# Changing a minibinder against a DUF2857 protein

The target is a DUF2857 domain-containing protein from Gammaproteobacteria.

Target sequence: MNYQTEFALHTLMYVSRMAAEGDFDTPHQLGLRNDQIEKILALSTQEIHEMAMTTKARYMRILFDADALDTAMMVCGRRIRQRELIIQLLTAGASLPVMRTLFGLTSADTASYRKYLNLPKADGRPFIPSEAEQVKIWELWKATDQEPIGIAERLLHVHRETQIKISAIWPLIQTWFASDLDGRC

Starting binder sequence: MRVRITYSDGTSIEVEMSREELRRLLELVAEAVRAAGGRMEAYELDDAIDDALVQVARERRRRRQR

All structures and outcomes here are computed predictions, and none has been measured.

## The binder's loops and second helix

In round 1, the binder bearing D9V, Y43R and D50Y is predicted to underperform the starting design, which is kept. Position 9 lies in a loop and the other two in the second helix. Neither version settles reliably on the target, so contacts cannot explain the difference.

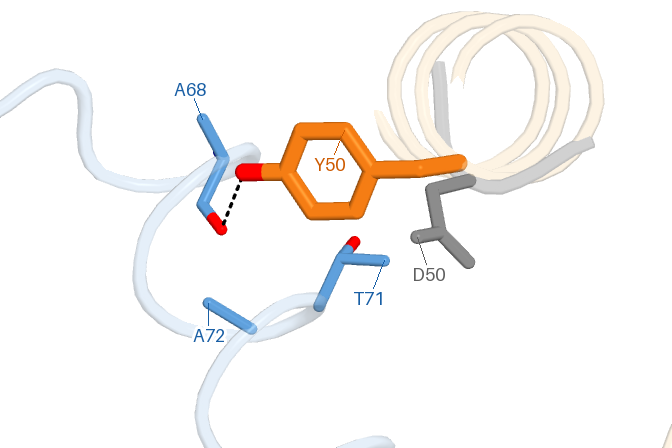
Binder change D50Y is overlaid near target A68, T71 and A72, with the old side chain gray, the new one orange and target residues blue. Throughout, dashed lines are the polar contacts of just the one model drawn; a bond that most other predictions lack is treated as absent in the text.

Round 2 makes D47N and R60D in the second helix, which leaves predicted binding about as it is. The binder's placement remains uncertain, and neither change is kept.

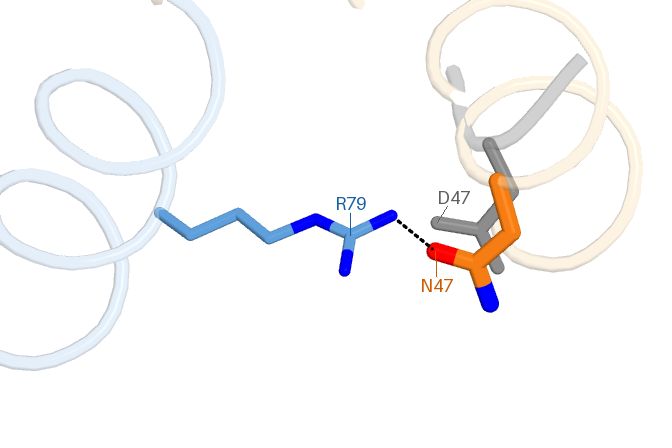
Binder change D47N is shown with target R79.

Round 3 tries E41G, and the variant's modelled grip is tighter than before. The binder now has a credible placement, with G41, in the loop before the second helix, grazing target residues R100 to G104. Removing a charged side chain may let this loop approach more closely, or glycine may allow a more suitable turn. This becomes the best design so far.

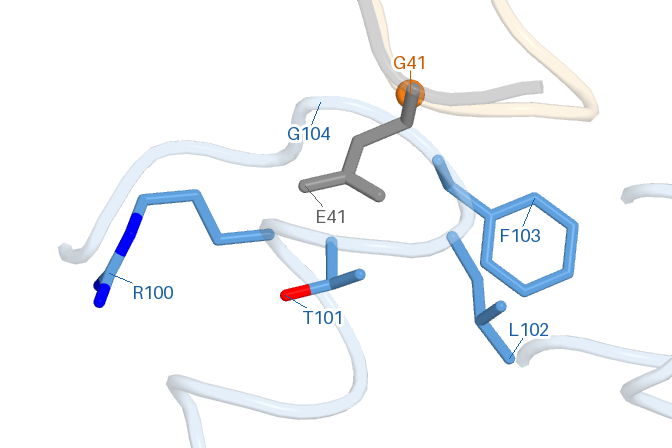
Binder change E41G is overlaid beside target R100, T101, L102, F103 and G104.

Round 4 combines Y7E and D9E, and this variant is predicted to bind far worse than the best design so far. Before, binder Y7 on the first strand rests against target R78, while binder D9 forms a salt bridge with R78 and a backbone hydrogen bond with target G150. Afterward, no dependable placement remains. Extra negative charge near an arginine is apparently not enough, and shape or reach may matter too. Both changes are dropped.

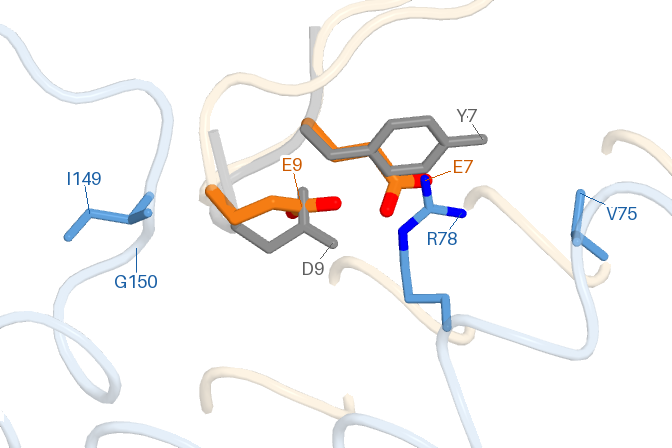
Binder changes D9E and Y7E are overlaid near target V75, R78, I149 and G150.

If D9Y and G41V are made, as in round 5, recognition of the target is expected to deteriorate sharply. The binder again loses its defined position. Tyrosine cannot form D9's salt bridge to target R78, and valine adds bulk where G41 skims the target. Either could be responsible, and neither is kept.

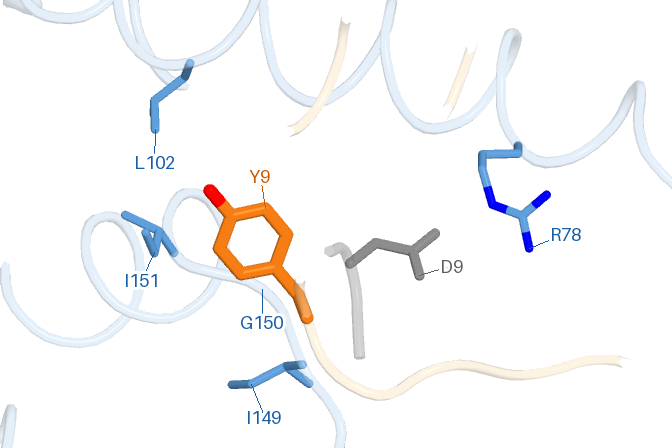
Binder change D9Y is overlaid near target R78, L102, I149, G150 and I151.

## Along the helix, from position 42

In round 6, the binder bearing A42P is predicted to outperform the best design so far, and replaces it. At the start of the second helix, A42 makes backbone hydrogen bonds with target T101 and L102. Proline has no backbone NH to donate and instead leans against L102, while binder E44 gains contact with target F103 and G104. Proline often suits a helix's first turn, so its rigidity and packing may outweigh the lost bonds.

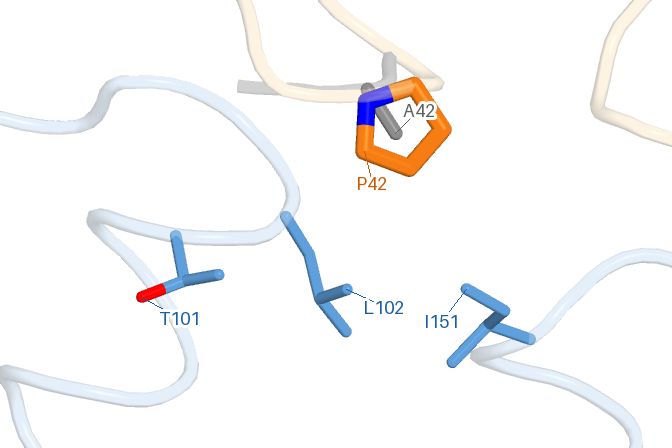
Binder change A42P is shown with target T101, L102 and I151.

Round 7 makes Y43E and R61Y in the same helix, which greatly weakens predicted binding. Binder Y43 nestles among target Q82, L85, L102, F103 and A152, and hydrogen bonds to Q82 and the backbones of L102, I151 and A152. Binder R61 merely brushes target D65 and D67. The variant has no reliable placement and is discarded. Putting a charge in Y43's largely hydrophobic pocket is the likelier cause, though it is not tested alone.

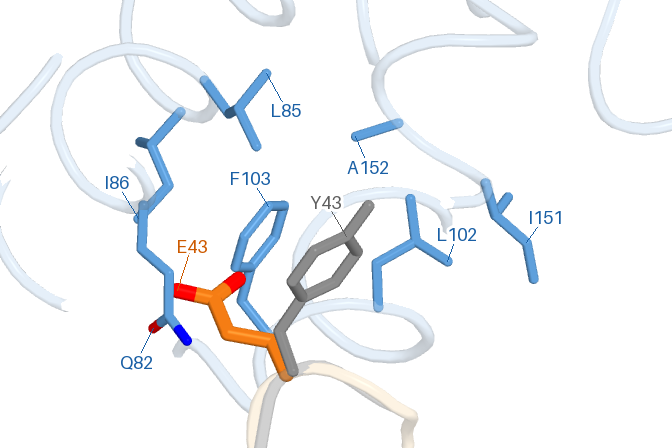
Binder change Y43E is overlaid among target Q82, L85, I86, L102, F103, I151 and A152.

Round 8 pairs P42R with A57L, and the modelled grip is much looser than before. Binder R42 restores the backbone bonds to target T101 and L102 and reaches I151 and L181, while position 57 shifts from target D67 to T71. However, binder D9 and T11 lose their bonds to target R78, and binder Y43 loses its bond to I151. The new contacts seem a poor trade for these, and the pair is dropped.

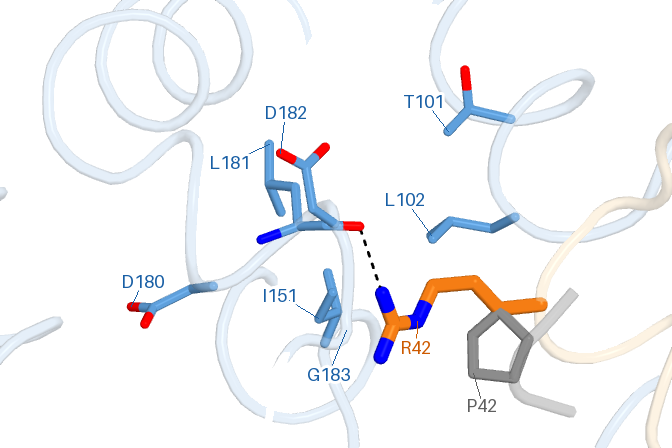
Binder change P42R is shown with target T101, L102, I151 and L181.

Round 9's variant, D46N, is predicted to bind about as well as the best design so far. This helix position keeps its contact with target R78 and adds a hydrogen bond to target Q82. Its negative charge seems dispensable here, and the extra bond brings no clear gain. D46 stays.

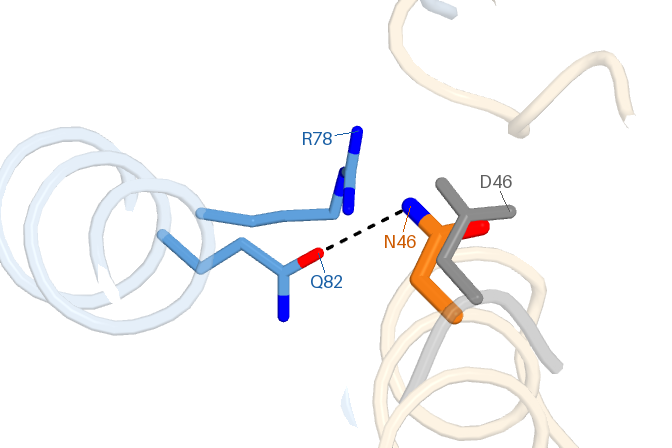
Binder change D46N is shown with target R78 and Q82.

## The face along target D70 to Q82

With I13V, D47N and V54L in round 10, recognition is expected to improve. Binder V13, on the second strand, sits more firmly against target M74 than isoleucine does. Binder N47 keeps the hydrogen bond to target Q82 but leaves R79, and binder L54 trades target A68 for V75 while retaining T71 and A72. Binder D50 also meets target R78, as binder D46 and A57 lose contacts. Better hydrophobic fit is plausible, but no single change can take the credit. All three carry forward.

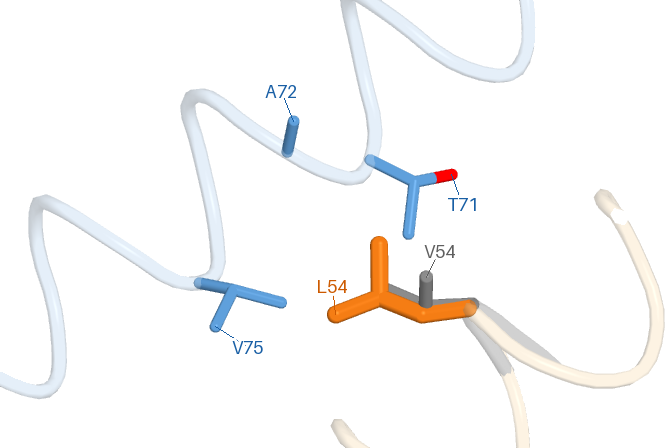
Binder change V54L is overlaid beside target T71, A72 and V75.

In round 11, the binder bearing Y7R and L54E is predicted to fall far short of the best design so far. Binder R7 brings its positive charge close to target R78, and binder D9 and T11 lose their bonds to that arginine. Binder E54 abandons the patch of target T71, A72 and V75 that leucine covers. Repulsion and lost hydrophobic contact probably both contribute, despite new contacts elsewhere. Neither change is kept.

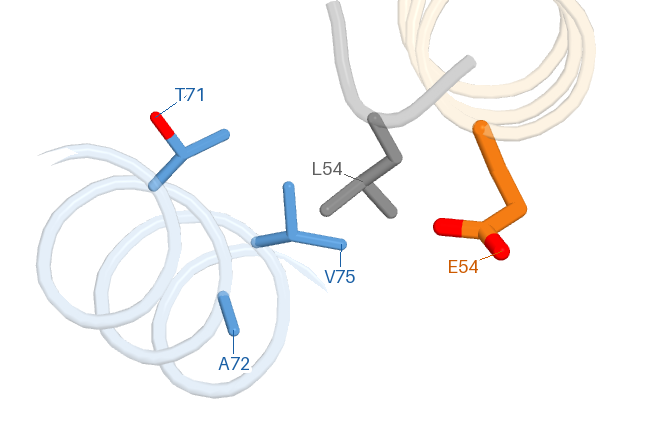
Binder change L54E is shown with target T71, A72 and V75.

Round 12 makes S8G and V13W, which strengthens predicted binding. Binder W13 spans target D70 and M74, where valine reaches only M74. In the loop, binder S8 lightly touches target I149 and G150, and glycine touches only G150. Binder L54 loses contact with target T71. The broad tryptophan ring may cover the target helix better, though glycine could also ease the turn. Both join the best design so far.

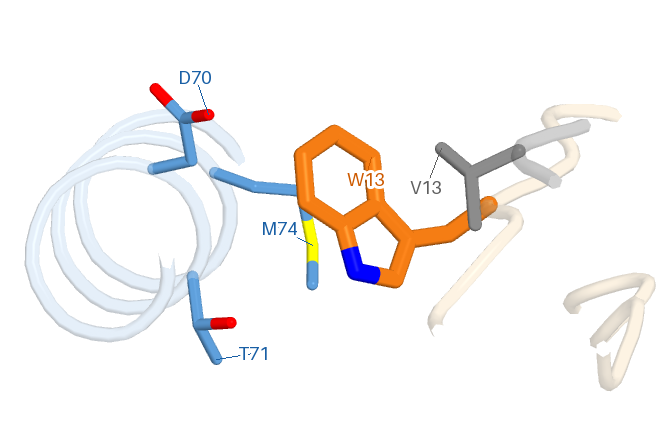
Binder change V13W is shown with target D70, T71 and M74.

Round 13 brings D9Q, E44R and D51T, and the modelled grip is far looser than before. Binder Q9 holds neither target R78 nor G150, and binder T51 only grazes target R79, with which D51 forms a salt bridge. Binder R44 gains a backbone bond to target L102, but binder Y43 loses its backbone bond to Q82. Removing acidic partners from these arginines is a likely cost, and the changes are dropped.

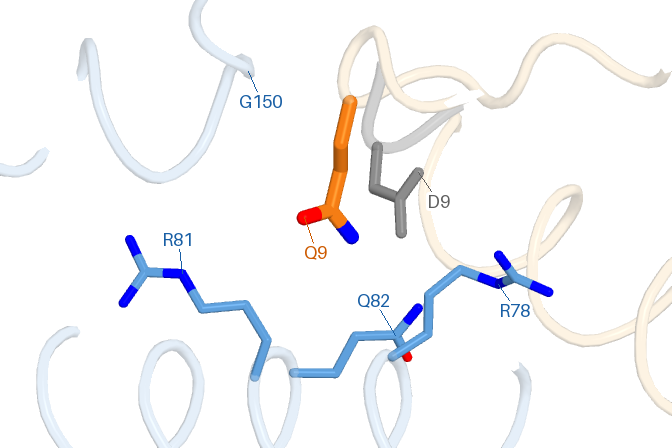
Binder change D9Q is shown with target R78, R81, Q82 and G150.

Round 14's variant, with D50E, L54V and R61P, is predicted to bind much worse than the best design so far, and is discarded. Binder E50 keeps aspartate's contact with target V75 and salt bridge to R78, and adds a bridge to R79. Position 54 moves from target V75 to T71 and A72, and binder W13 loses target D70. Position 61 has no lasting contact either way, though proline could disrupt the helix. The contacts alone do not explain so large a loss.

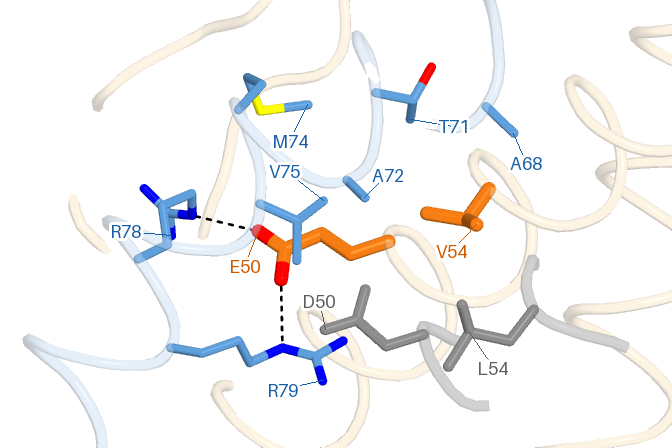
Binder changes D50E and L54V are shown with target T71, A72, V75, R78 and R79.

## Around target R78 and G150

If D9F alone is made, as in round 15, recognition is expected to deteriorate sharply. Phenylalanine lies against target I149, G150 and I151 but gives up the R78 salt bridge and the G150 backbone bond. Binder D46 takes up a bridge to R78, while binder Y43 loses its backbone bond to target Q82. This isolated change suggests that neither hydrophobic contact nor a bridge from elsewhere replaces D9, which stays.

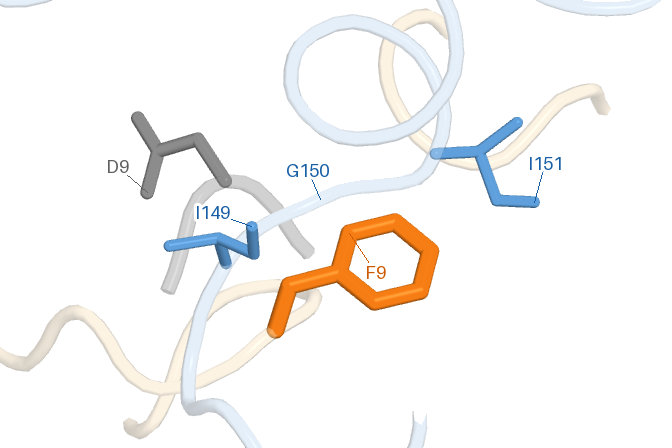
Binder change D9F is overlaid beside target I149, G150 and I151.

In round 16, the binder bearing D50V is predicted to underperform the best design so far by a wide margin. Valine still touches target V75 but cannot bridge to R78. Binder D46 again steps in, and binder Y43 no longer presses against target Q82. Position 50 seems to need its charge, although round 14 shows that keeping an acid there is no guarantee. D50 stays.

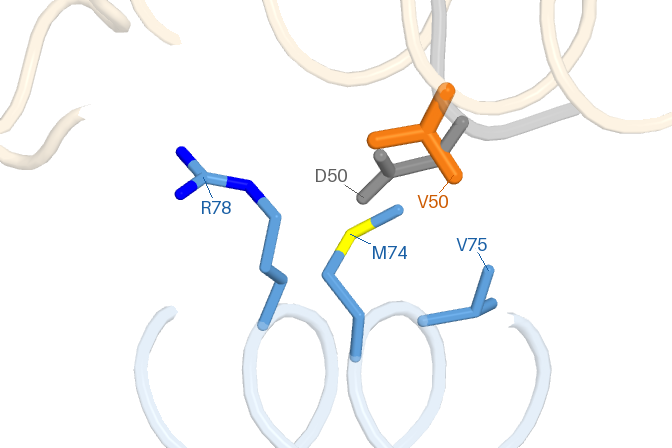
Binder change D50V is shown with target M74, V75 and R78.

Round 17 makes Y7D, Y43M and R62N, which greatly weakens predicted binding and leaves no trustworthy placement. The binder gives up the ring beside target R78 and the ring in the pocket by target L85 and F103. Methionine is hydrophobic but lacks tyrosine's flat shape and hydroxyl. Binder R62 only brushes target Q29, so the tyrosines are the likelier explanation. None of the changes is kept.

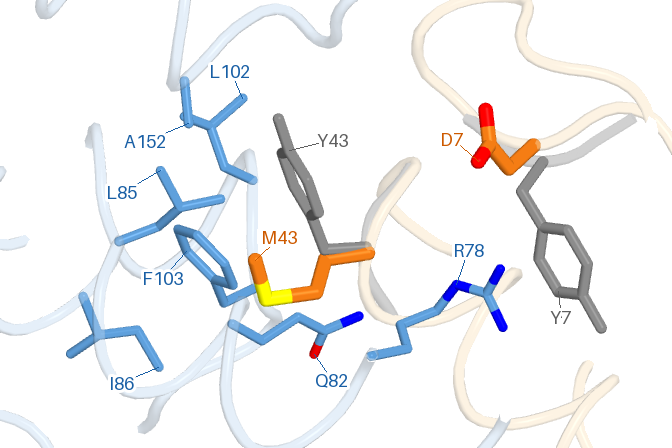
Binder changes Y43M and Y7D are overlaid near target R78, Q82, L85, L102, F103 and A152.

Round 18 combines Y7Q and D9Q, and the modelled grip is much looser than before. Binder Q7 still touches target R78 and adds a hydrogen bond to it, but binder Q9 loses the salt bridge and backbone bond, only skimming target I149 to I151. Binder T11 loses its bond to R78, and binder Y43 its backbone bond to Q82. Neutral amides appear unable to hold this arrangement together, and both are dropped.

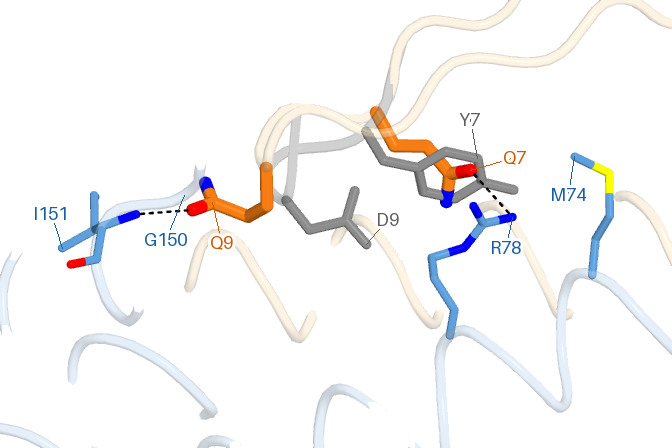
Binder changes D9Q and Y7Q are shown with target M74, R78, G150 and I151.

## The whole interface

The best design overall comes from round 12 and carries S8G, V13W, E41G, A42P, D47N and V54L. It is predicted to bind far better than the start, with a confidently modelled interface.

Final binder sequence: MRVRITYGDGTSWEVEMSREELRRLLELVAEAVRAAGGRMGPYELDNAIDDALLQVARERRRRRQR

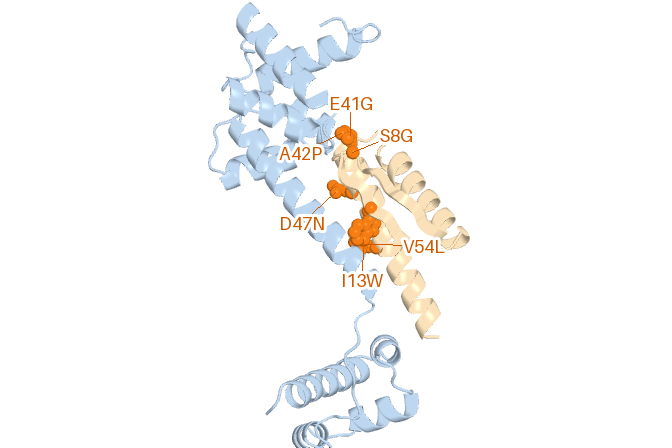
The final complex shows the target in pale blue and the binder in pale orange, with side chains that differ from the start as orange spheres.

The predictions favor a binder that surrounds target R78, with aspartates at 9 and 50 for salt bridges, T11 for a hydrogen bond and Y7 lying alongside. The aspartates have the firmest support, since replacing either alone with a hydrophobic residue is very costly. Binder D51 pairs with target R79, N47 with Q82 and R64 with D65, though their separate worth is unknown.

The predictions also favor tyrosine at 43, filling the pocket of target Q82, L85, L102, F103 and A152, although it is never changed alone. Just before it, glycine at 41 and proline at 42 each improve predicted binding on their own. Large hydrophobic side chains appear to suit 13, over target D70 and M74, and 54, over V75.

The modelled outcomes argue against removing the acids at 9 and 50 and, less directly, against a positive charge at 7, bulk at 41 or charge at 43 and 54. New contacts elsewhere do not rescue any variant that loses D9's hold on target R78.